The target is a phage tail protein from Desulfovibrio, possibly a single domain of it.

Target sequence: MSKQYMQISLAQIEAIARDFAATQKDIEAAARRAVSKTSRWCGGLLVRMVARETGIQQKTLRPRLRIYTRGNHMTARVFFGASAIPLAGLNPRQTATGVVAGKVERRRAFIANNKADERQVYRRVSRERQPLAIQFAHIDKEVDFAVLNEVLPLLESRFYRIFEQELRWETRKK

Starting nanobody, numbered sequentially along the chain: QVQLQESGGGLVQAGGSLRLSCAASGSIDKYDAVGWYRQAPGKQREFVAISSGYSSRYAGSVKGRFTISRDNAKNTVYLQMNSLEPEDTAVYYCNVRDIDRSYWGQGTQVTVSA

Structure prediction before any mutation:
């Protein structure tokens, strides 16, 4: 998936700040906090949406989220690892027709221990007994949809609303 | 709670235009965003256009052809769709949302014939 960007508009920042008796220092402090708060909001929403779409618990998904902020540069990056998840780690359940884990169903799959006595979910590659293929839940489509359809459409509005709130805080009389 | 009712859908030939309207039962300017999503048969609902009050964003597939606008006094959101293509065929949903809440309309069918 390509990187997705939002760039802060200086014109919009100035337009919002015009309604306040804000110094440049006030604007910079508000913007820094708005970047930080918006990035945390973005990460939380992404985890919730991917969990909803995949049926995977948020606690399993949350370690894939990384938020990097550079306060001096008023930037943030939100990273979510979309690599496949072994079904063995998703509380798999053996059924008559295969294995179910969350919303993922694998027909003709089975639960068995590997050589290290760890539970795994396998499926035959062919009609032969071997080789066996470890089964994964692929989440990349759900991550892409959550980014493009849930997070990005709201990102700009959320940032500027938070910035205005922070600017109001910075400019209040003490 | 806000209720949303879409209108303006229909059948149109490729290259044609439609204007969708979404009437809200209450104020839409207190929400973070108002927008349009669409869902084709057998596919997930996808983002089309959104207005934050500060700017507008569009899906890449519709940029340059579709325009979102709003009339806050009438609590109405519009989607002007130009240069329609068969791939634009879908049920179009109006949406208003903020961090905690998301409200959807019932949808209006748009069908674009070759």
């Amino acid at each position: 998936m390509s990187k997705q960007y939002m760039q802060i508009s200086l014109a919009q920042i100035e337009a919002i700040a015009r309604d306040f008796a804000a110094t440049q220092k006030d604007i910079e402090a508000a913007a820094r906090r708005a970047v930080s708060k918006t990035s945390r909001w973005c990460g939380g929403l992404l985890v919730r949406m991917v969990a909803r779409e995949t049926g995977i618990q948020q606690k399993t998904l949350r370690p894939r989220l990384r938020i990097y902020t550079r306060g001096n540069h008023m930037t943030a990056r939100v990273f979510f690892g979309a690599s496949a998840i072994p079904l063995a780690g998703l509380n798999p359940r053996q059924t008559a027709t295969g294995v179910v884990a969350g919303k993922v169903e694998r027909r003709r799959a089975f639960i068995a221990n590997n050589k290290a006595d760890e539970r795994q979910v396998y499926r035959r590659v062919s009609r032969e007994r071997q080789p066996l293929a470890i089964q994964f839940a692929h989440i990349d489509k759900e991550v892409d949809f959550a980014v493009l359809n849930e997070v990005l459409p709201l990102l700009e509005s959320r940032f500027y609303r938070i910035f205005e709130q922070e600017l109001r805080w910075e400019t209040r009389k003490k | 709670q806000v209720q949303l009712q879409e209108s303006g859908g229909g059948l149109v030939q490729a290259g044609g235009s439609l204007r969708l309207s979404c009437a809200a039962s209450g104020s839409i300017d207190k929400y973070d965003a108002v927008g349009w999503y669409r869902q084709a048969p057998g596919k997930q609902r996808e983002f089309v256009a959104i207005s934050s009050g500060y700017s507008s964003r569009y899906a890449g597939s519709v940029k340059g052809r579709f325009t979102i606008s709003r009339d806050n006094a009438k609590n109405t959101v519009y989607l002007q769709m130009n240069s329609l293509e068969p791939e634009d065929t879908a049920v179009y949903y109006c949406n208003v949302r903020d961090i905690d809440r998301s409200y959807w309309g019932q949808g209006t069918q748009v069908t674009v014939s070759a």

All structures here are predictions, and every statement about binding is computed from their interfaces, not measured.

The first mutant has methionine in place of the nanobody's Tyr54, a CDR2 residue that lies against target Gln12, Ile16 and Tyr160 and hydrogen-bonds to Glu164. It is a far poorer predicted binder than the starting design. No reliable binding mode emerges, suggesting that a flexible chain cannot replace the ring and its hydroxyl.

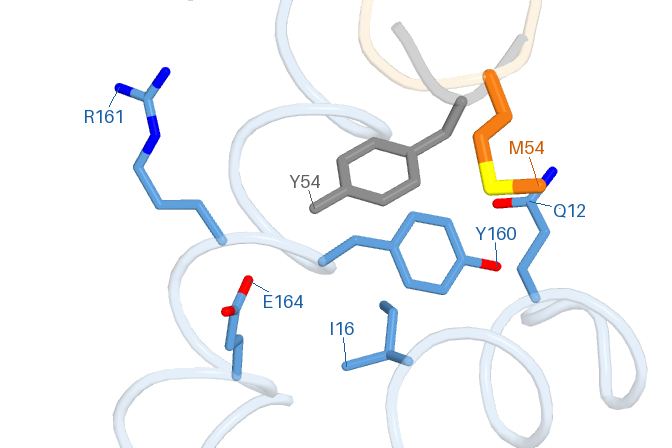
Methionine (orange) in place of Tyr54 (gray), with target Gln12, Ile16, Tyr160, Arg161 and Glu164 in blue. Throughout, dashed lines are the polar contacts of just the one model drawn; the text goes by what most predictions agree on, which may be fewer bonds.

In CDR3, leucine is tried in place of Ile99, which rests against target Trp41 and Arg158. The ranking is essentially unchanged, and the starting design stays. Leucine only grazes those residues, so close packing here seems dispensable.

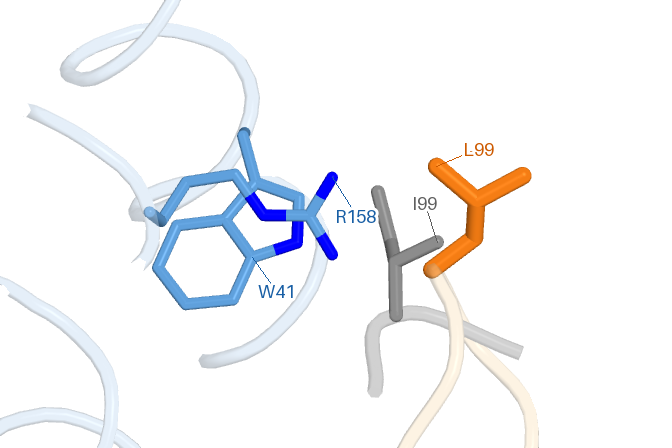
Leucine in place of Ile99, with target Trp41 and Arg158.

Next comes glutamate in place of Asp32, a CDR1 residue that forms salt bridges with target Arg158 and Arg161 and a backbone hydrogen bond to Ser157. This mutant is expected to be a stronger binder and becomes the running best. Glu32 pairs with Arg158, hydrogen-bonds to Ser157 and leans on Arg161, which the nanobody's Tyr54 now also touches. The longer acid may reach this basic patch more comfortably.

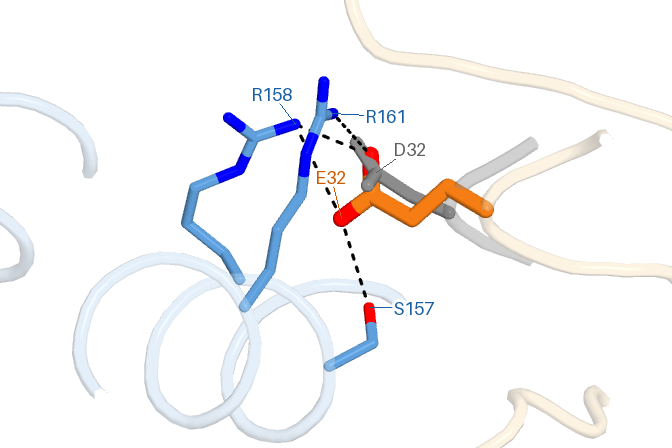
Glutamate in place of Asp32, with target Ser157, Arg158 and Arg161.

Tryptophan in place of Glu32 puts a large neutral ring at that same patch. The mutant ranks lower than the running best. Trp32 merely brushes target Arg161, and although the nanobody's Asp29 and Lys30 gain salt bridges, several framework contacts disappear. Losing the charge that faces Arg158 is a likely cause.

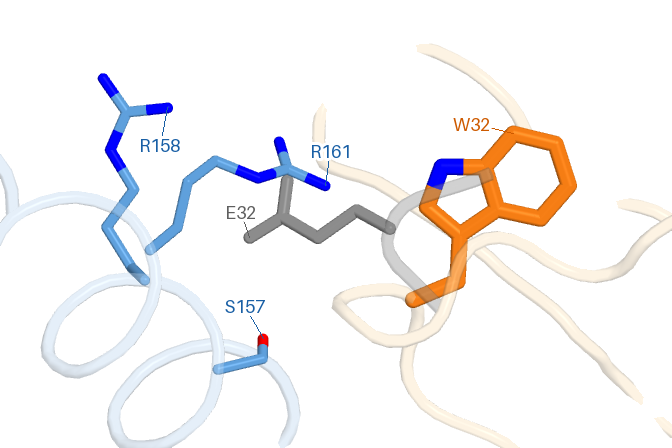
Tryptophan in place of Glu32, with target Ser157, Arg158 and Arg161.

Another mutant carries arginine in place of Ser55, the CDR2 residue that hydrogen-bonds to target Glu156. It is expected to be a weaker binder. Arg55 does form a salt bridge with Glu156, but neighbouring Tyr54 loses touch with target Arg161, so the extra bulk may disturb the loop.

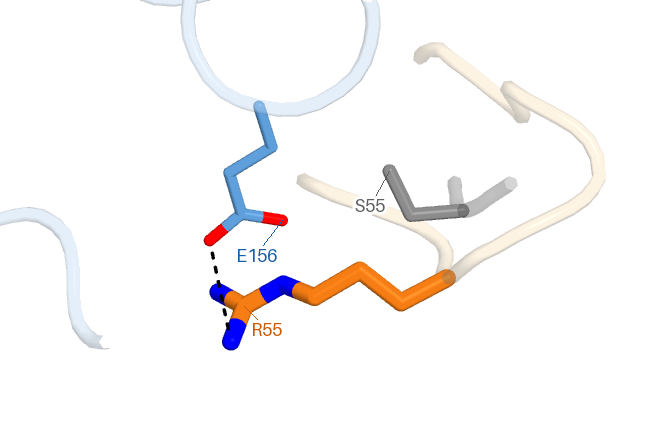
Arginine in place of Ser55, with target Glu156.

Histidine is tried in place of Tyr54, which in the running best contacts target Gln12, Ile16, Tyr160, Arg161 and Glu164. The result ranks far lower. His54 just skims Gln12 and Ile16; its smaller, more polar ring apparently cannot span the site.

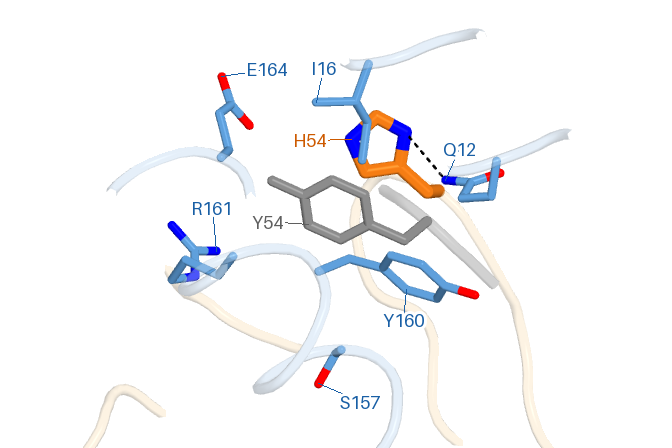
Histidine in place of Tyr54, with target residues including Gln12, Ile16, Tyr160 and Glu164.

Leucine in place of Tyr54 offers the same target residues a branched hydrocarbon. This is a much poorer predicted binder. Leu54 makes no lasting contact with the target, and together with methionine and histidine it implies that the site needs tyrosine's combination of reach, flat surface and hydroxyl.

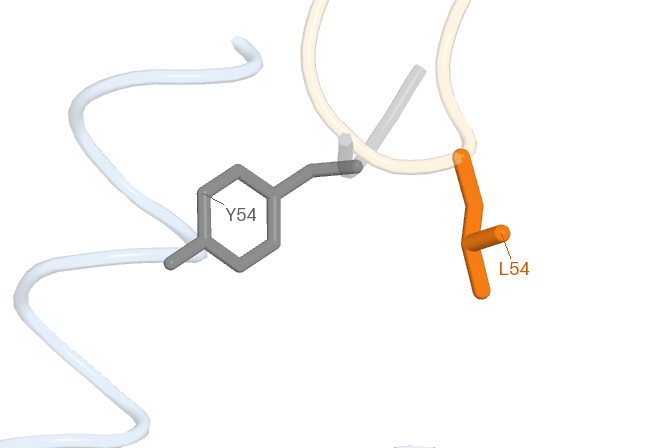
Leucine in place of Tyr54, with the earlier nanobody overlaid on the new pose and no target residue near enough to draw.

With aspartate in place of Ser55, an acid replaces the hydroxyl that bonds to target Glu156. The mutant ranks lower. Asp55 sits near Glu156, where the like charges probably repel, and the nanobody's Ser52 and Arg57 lose their packing. Neither charged replacement matches the small, neutral serine.

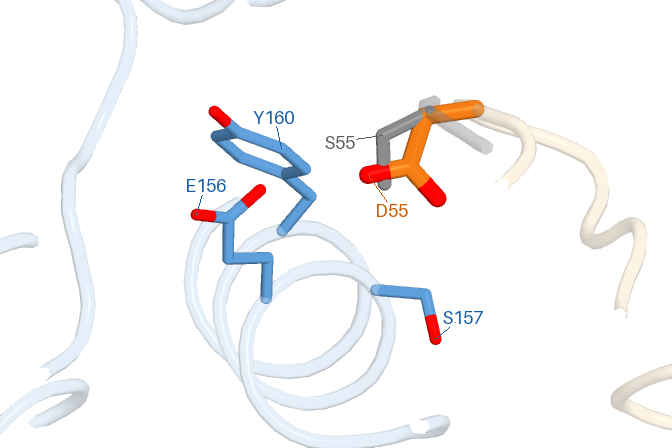
Aspartate in place of Ser55, with target Glu156, Ser157 and Tyr160.

Glycine in place of Ile50 removes a CDR2 side chain that covers target Pro153 and Leu154. A weaker binder is expected. Gly50 has no consistent contact, and the nanobody's Tyr54 slips off target Ile16 and Arg161. New hydrogen bonds elsewhere apparently cannot make up for the uncovered hydrophobic patch.

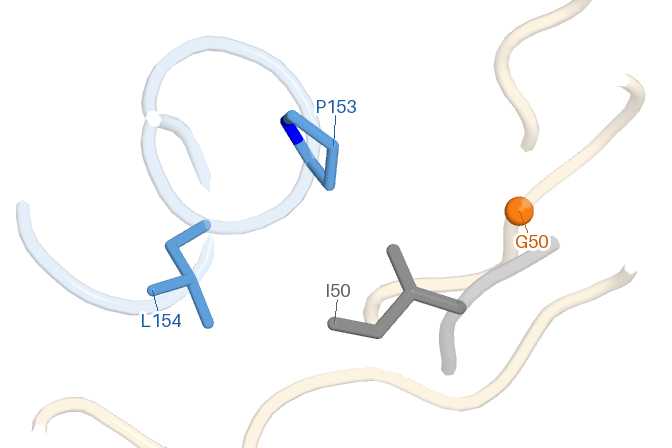
Glycine in place of Ile50, with target Pro153 and Leu154.

The following mutant has glycine in place of Ile99, which in the running best only grazes target Arg158. It ranks higher and is carried forward. Gly99 itself hardly meets the target, but the nanobody's Arg97 gains packing and a hydrogen bond to the backbone of target Glu150, and its Asp100 gains a salt bridge to target Arg48. Glycine may let CDR3 settle in a way that neither isoleucine nor leucine allows.

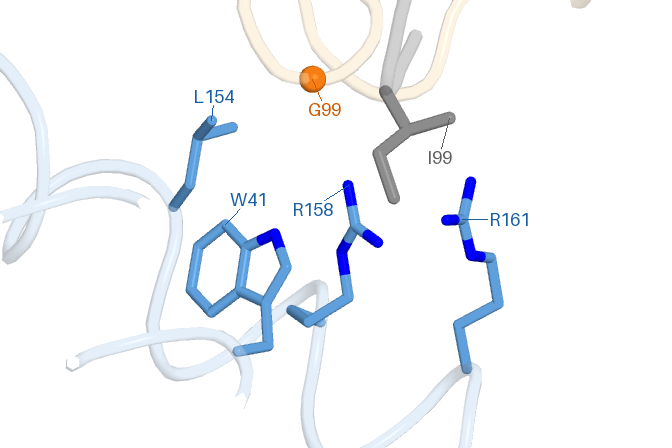
Glycine in place of Ile99, with target Trp41, Leu154, Arg158 and Arg161.

Two substitutions then come together: tyrosine in place of Arg57, which lies against target Leu152 from CDR2, and leucine in place of Arg101, a CDR3 residue with no regular target contact. The pair gives a better predicted binder, the new running best. Tyr57 covers both Leu152 and Pro153, while Leu101 stays clear of the target. A ring plausibly suits that nonpolar surface, but the gain cannot be assigned to either substitution alone.

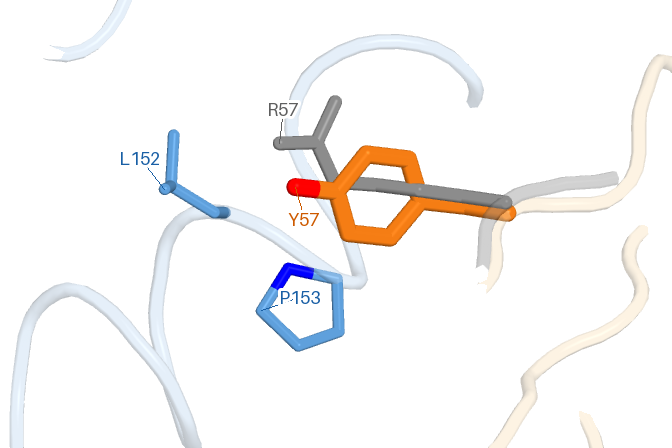
Tyrosine in place of Arg57, with target Leu152 and Pro153.

Aspartate in place of Glu32 is combined with threonine in place of Ser56. Glu32 now touches target Leu154 and pairs with Arg158 and Arg161, while Ser56 in CDR2 only brushes Glu156. This mutant ranks lower. Asp32 keeps the salt bridges but leaves Leu154, Thr56 remains peripheral, and the nanobody's Arg97 loses some of its hold on target Glu150. Either substitution could be responsible.

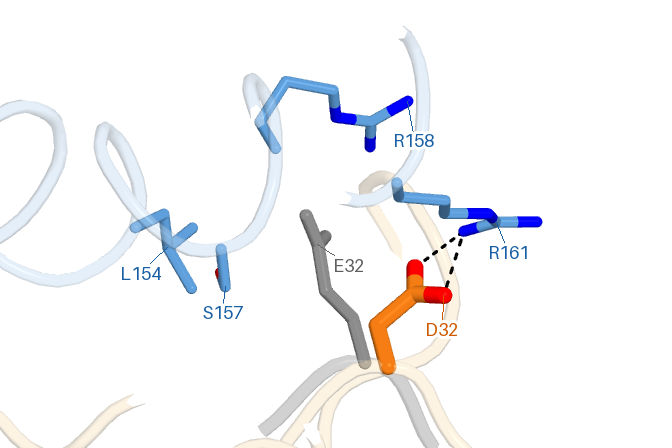
Aspartate in place of Glu32, with target Leu154, Ser157, Arg158 and Arg161.

Aspartate in place of Glu32 is also tried alone, shortening the acid that meets target Leu154, Arg158 and Arg161. It is expected to be a far weaker binder. Asp32 retains those contacts, so they do not explain the drop. The shorter chain may shift the nanobody, whose Gln44, Ile50 and Tyr54 lose contacts with target Phe145, Leu154 and Gln12, respectively.

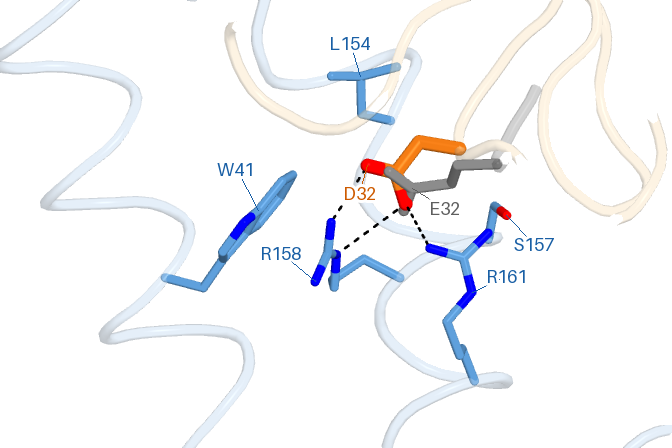
Aspartate in place of Glu32, with target residues including Leu154, Arg158 and Arg161.

Aspartate in place of Glu32, at the same arginine patch, is next paired with glycine in place of Ala33, a CDR1 residue that skims target Leu154. This mutant ranks about level with the running best, which is kept. Asp32 holds the salt bridges and hydrogen-bonds through its backbone to target Ser157, while Gly33 has no persistent contact. Since aspartate alone fares much worse, glycine seems to compensate, perhaps by letting the loop adjust.

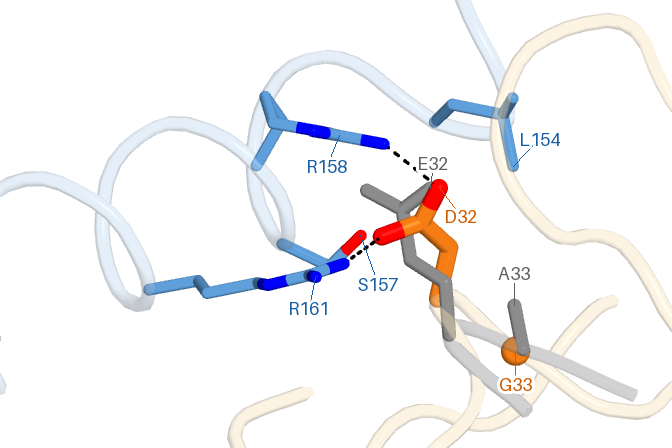
Aspartate in place of Glu32 and glycine in place of Ala33, with target Leu154, Ser157, Arg158 and Arg161.

Proline in place of Ala33 changes that light contact with target Leu154 while keeping Glu32. The mutant ranks far lower. Pro33 presses against target Leu154 and Ser157, but the nanobody shifts and its Glu32 loses Leu154 and the salt bridge to Arg158. The rigid ring probably denies CDR1 a shape open to alanine and glycine.

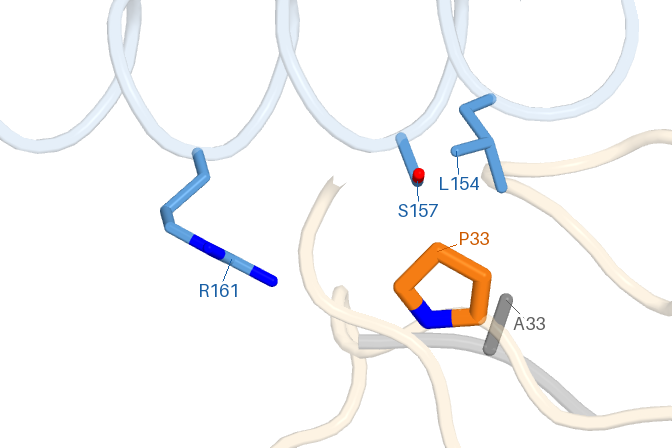
Proline in place of Ala33, with target Leu154, Ser157 and Arg161.

In CDR2, lysine is tried in place of Gly53, which makes no sustained target contact. The mutant is expected to bind about as well as the running best and is not adopted. Lys53 forms a salt bridge with target Glu164, but the nanobody's Ile50 loses target Leu154, and the effects may cancel.

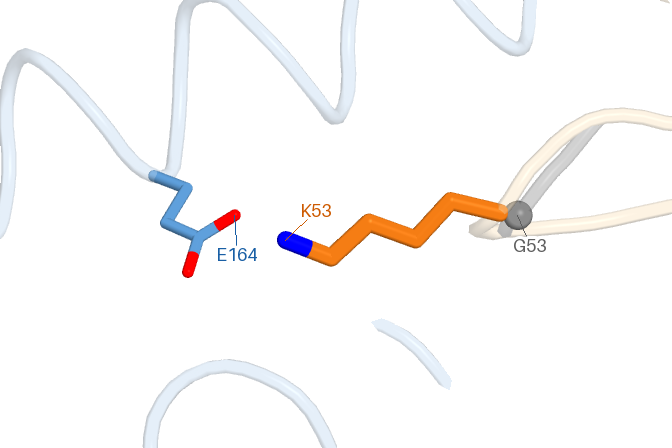
Lysine in place of Gly53, with target Glu164.

A further mutant joins aspartate in place of Glu32, facing target Leu154 and the arginines, with threonine in place of Val34, a CDR1 residue away from the target. It is a far poorer predicted binder. Asp32 keeps the salt bridges and Thr34 stays out of contact, while the nanobody's Tyr37, Gln44 and Ile50 lose packing. Aspartate alone could account for the decline.

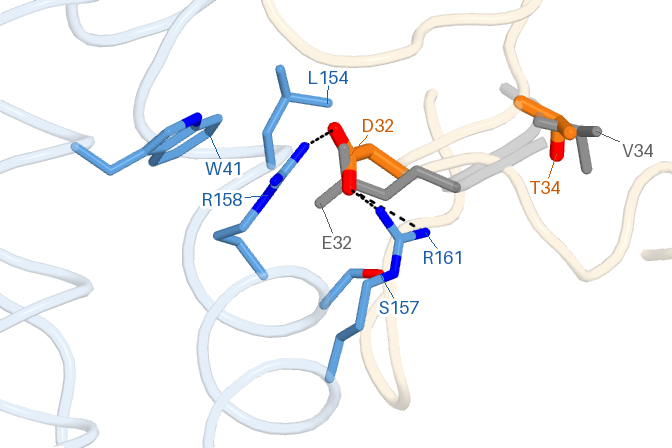
Aspartate in place of Glu32 and threonine in place of Val34, with target residues including Leu154, Arg158 and Arg161.

Aspartate in place of Glu32, again at the arginine patch, is tested with arginine in place of Tyr57, which covers target Leu152 and Pro153. This combination ranks much lower. Arg57 still reaches both residues and Asp32 keeps its salt bridges, but the nanobody's Ile50, Tyr54 and Arg97 lose contacts. Because aspartate is so costly alone, the result says little about position 57.

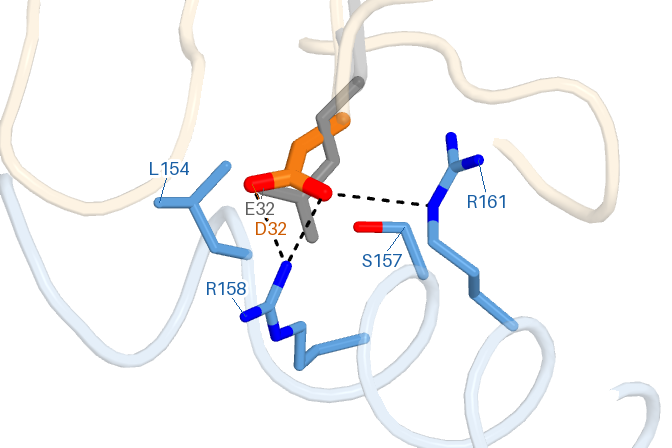
Aspartate in place of Glu32, with target Leu154, Ser157, Arg158 and Arg161.

The best design overall carries Glu32, Tyr57, Gly99 and Leu101. It ranks far higher than the starting nanobody, and its predicted interface is of moderate confidence.

Final sequence: QVQLQESGGGLVQAGGSLRLSCAASGSIDKYEAVGWYRQAPGKQREFVAISSGYSSYYAGSVKGRFTISRDNAKNTVYLQMNSLEPEDTAVYYCNVRDGDLSYWGQGTQVTVSA

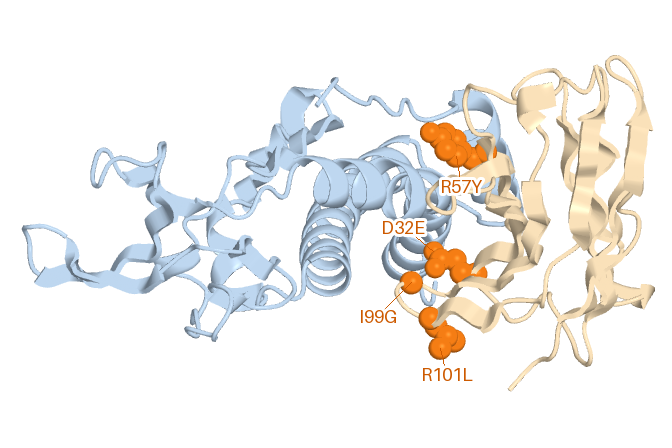
The final complex, with the target in pale blue, the nanobody in pale orange and the side chains that differ from the start as orange spheres.

The predictions favor a binder that follows the target's helical surface from Phe145 to Glu164. Tyrosine at nanobody position 54 should span target Ile16, Tyr160 and Arg161 and hydrogen-bond to Glu164. Position 32 needs an acid facing target Arg158 and Arg161, preferably glutamate, with aspartate keeping pace only beside Gly33. The nanobody's Phe47, Ile50 and Tyr57 cover the nonpolar target stretch from Leu152 to Leu154, though tyrosine's own benefit at 57 is not isolated.

Glycine is favored at nanobody position 99, apparently helping Arg97 and Asp100 engage target Glu150 and Arg48. Though never varied, the nanobody's Asp98 also pairs with target Arg158 and Arg161, and its framework residues Tyr37, Gln44 and Arg45 meet target Asn149, Phe145 and Glu150, respectively. The predictions argue against replacing Tyr54, removing the side chain at 50, or placing tryptophan at 32, proline at 33 or a charged residue at 55.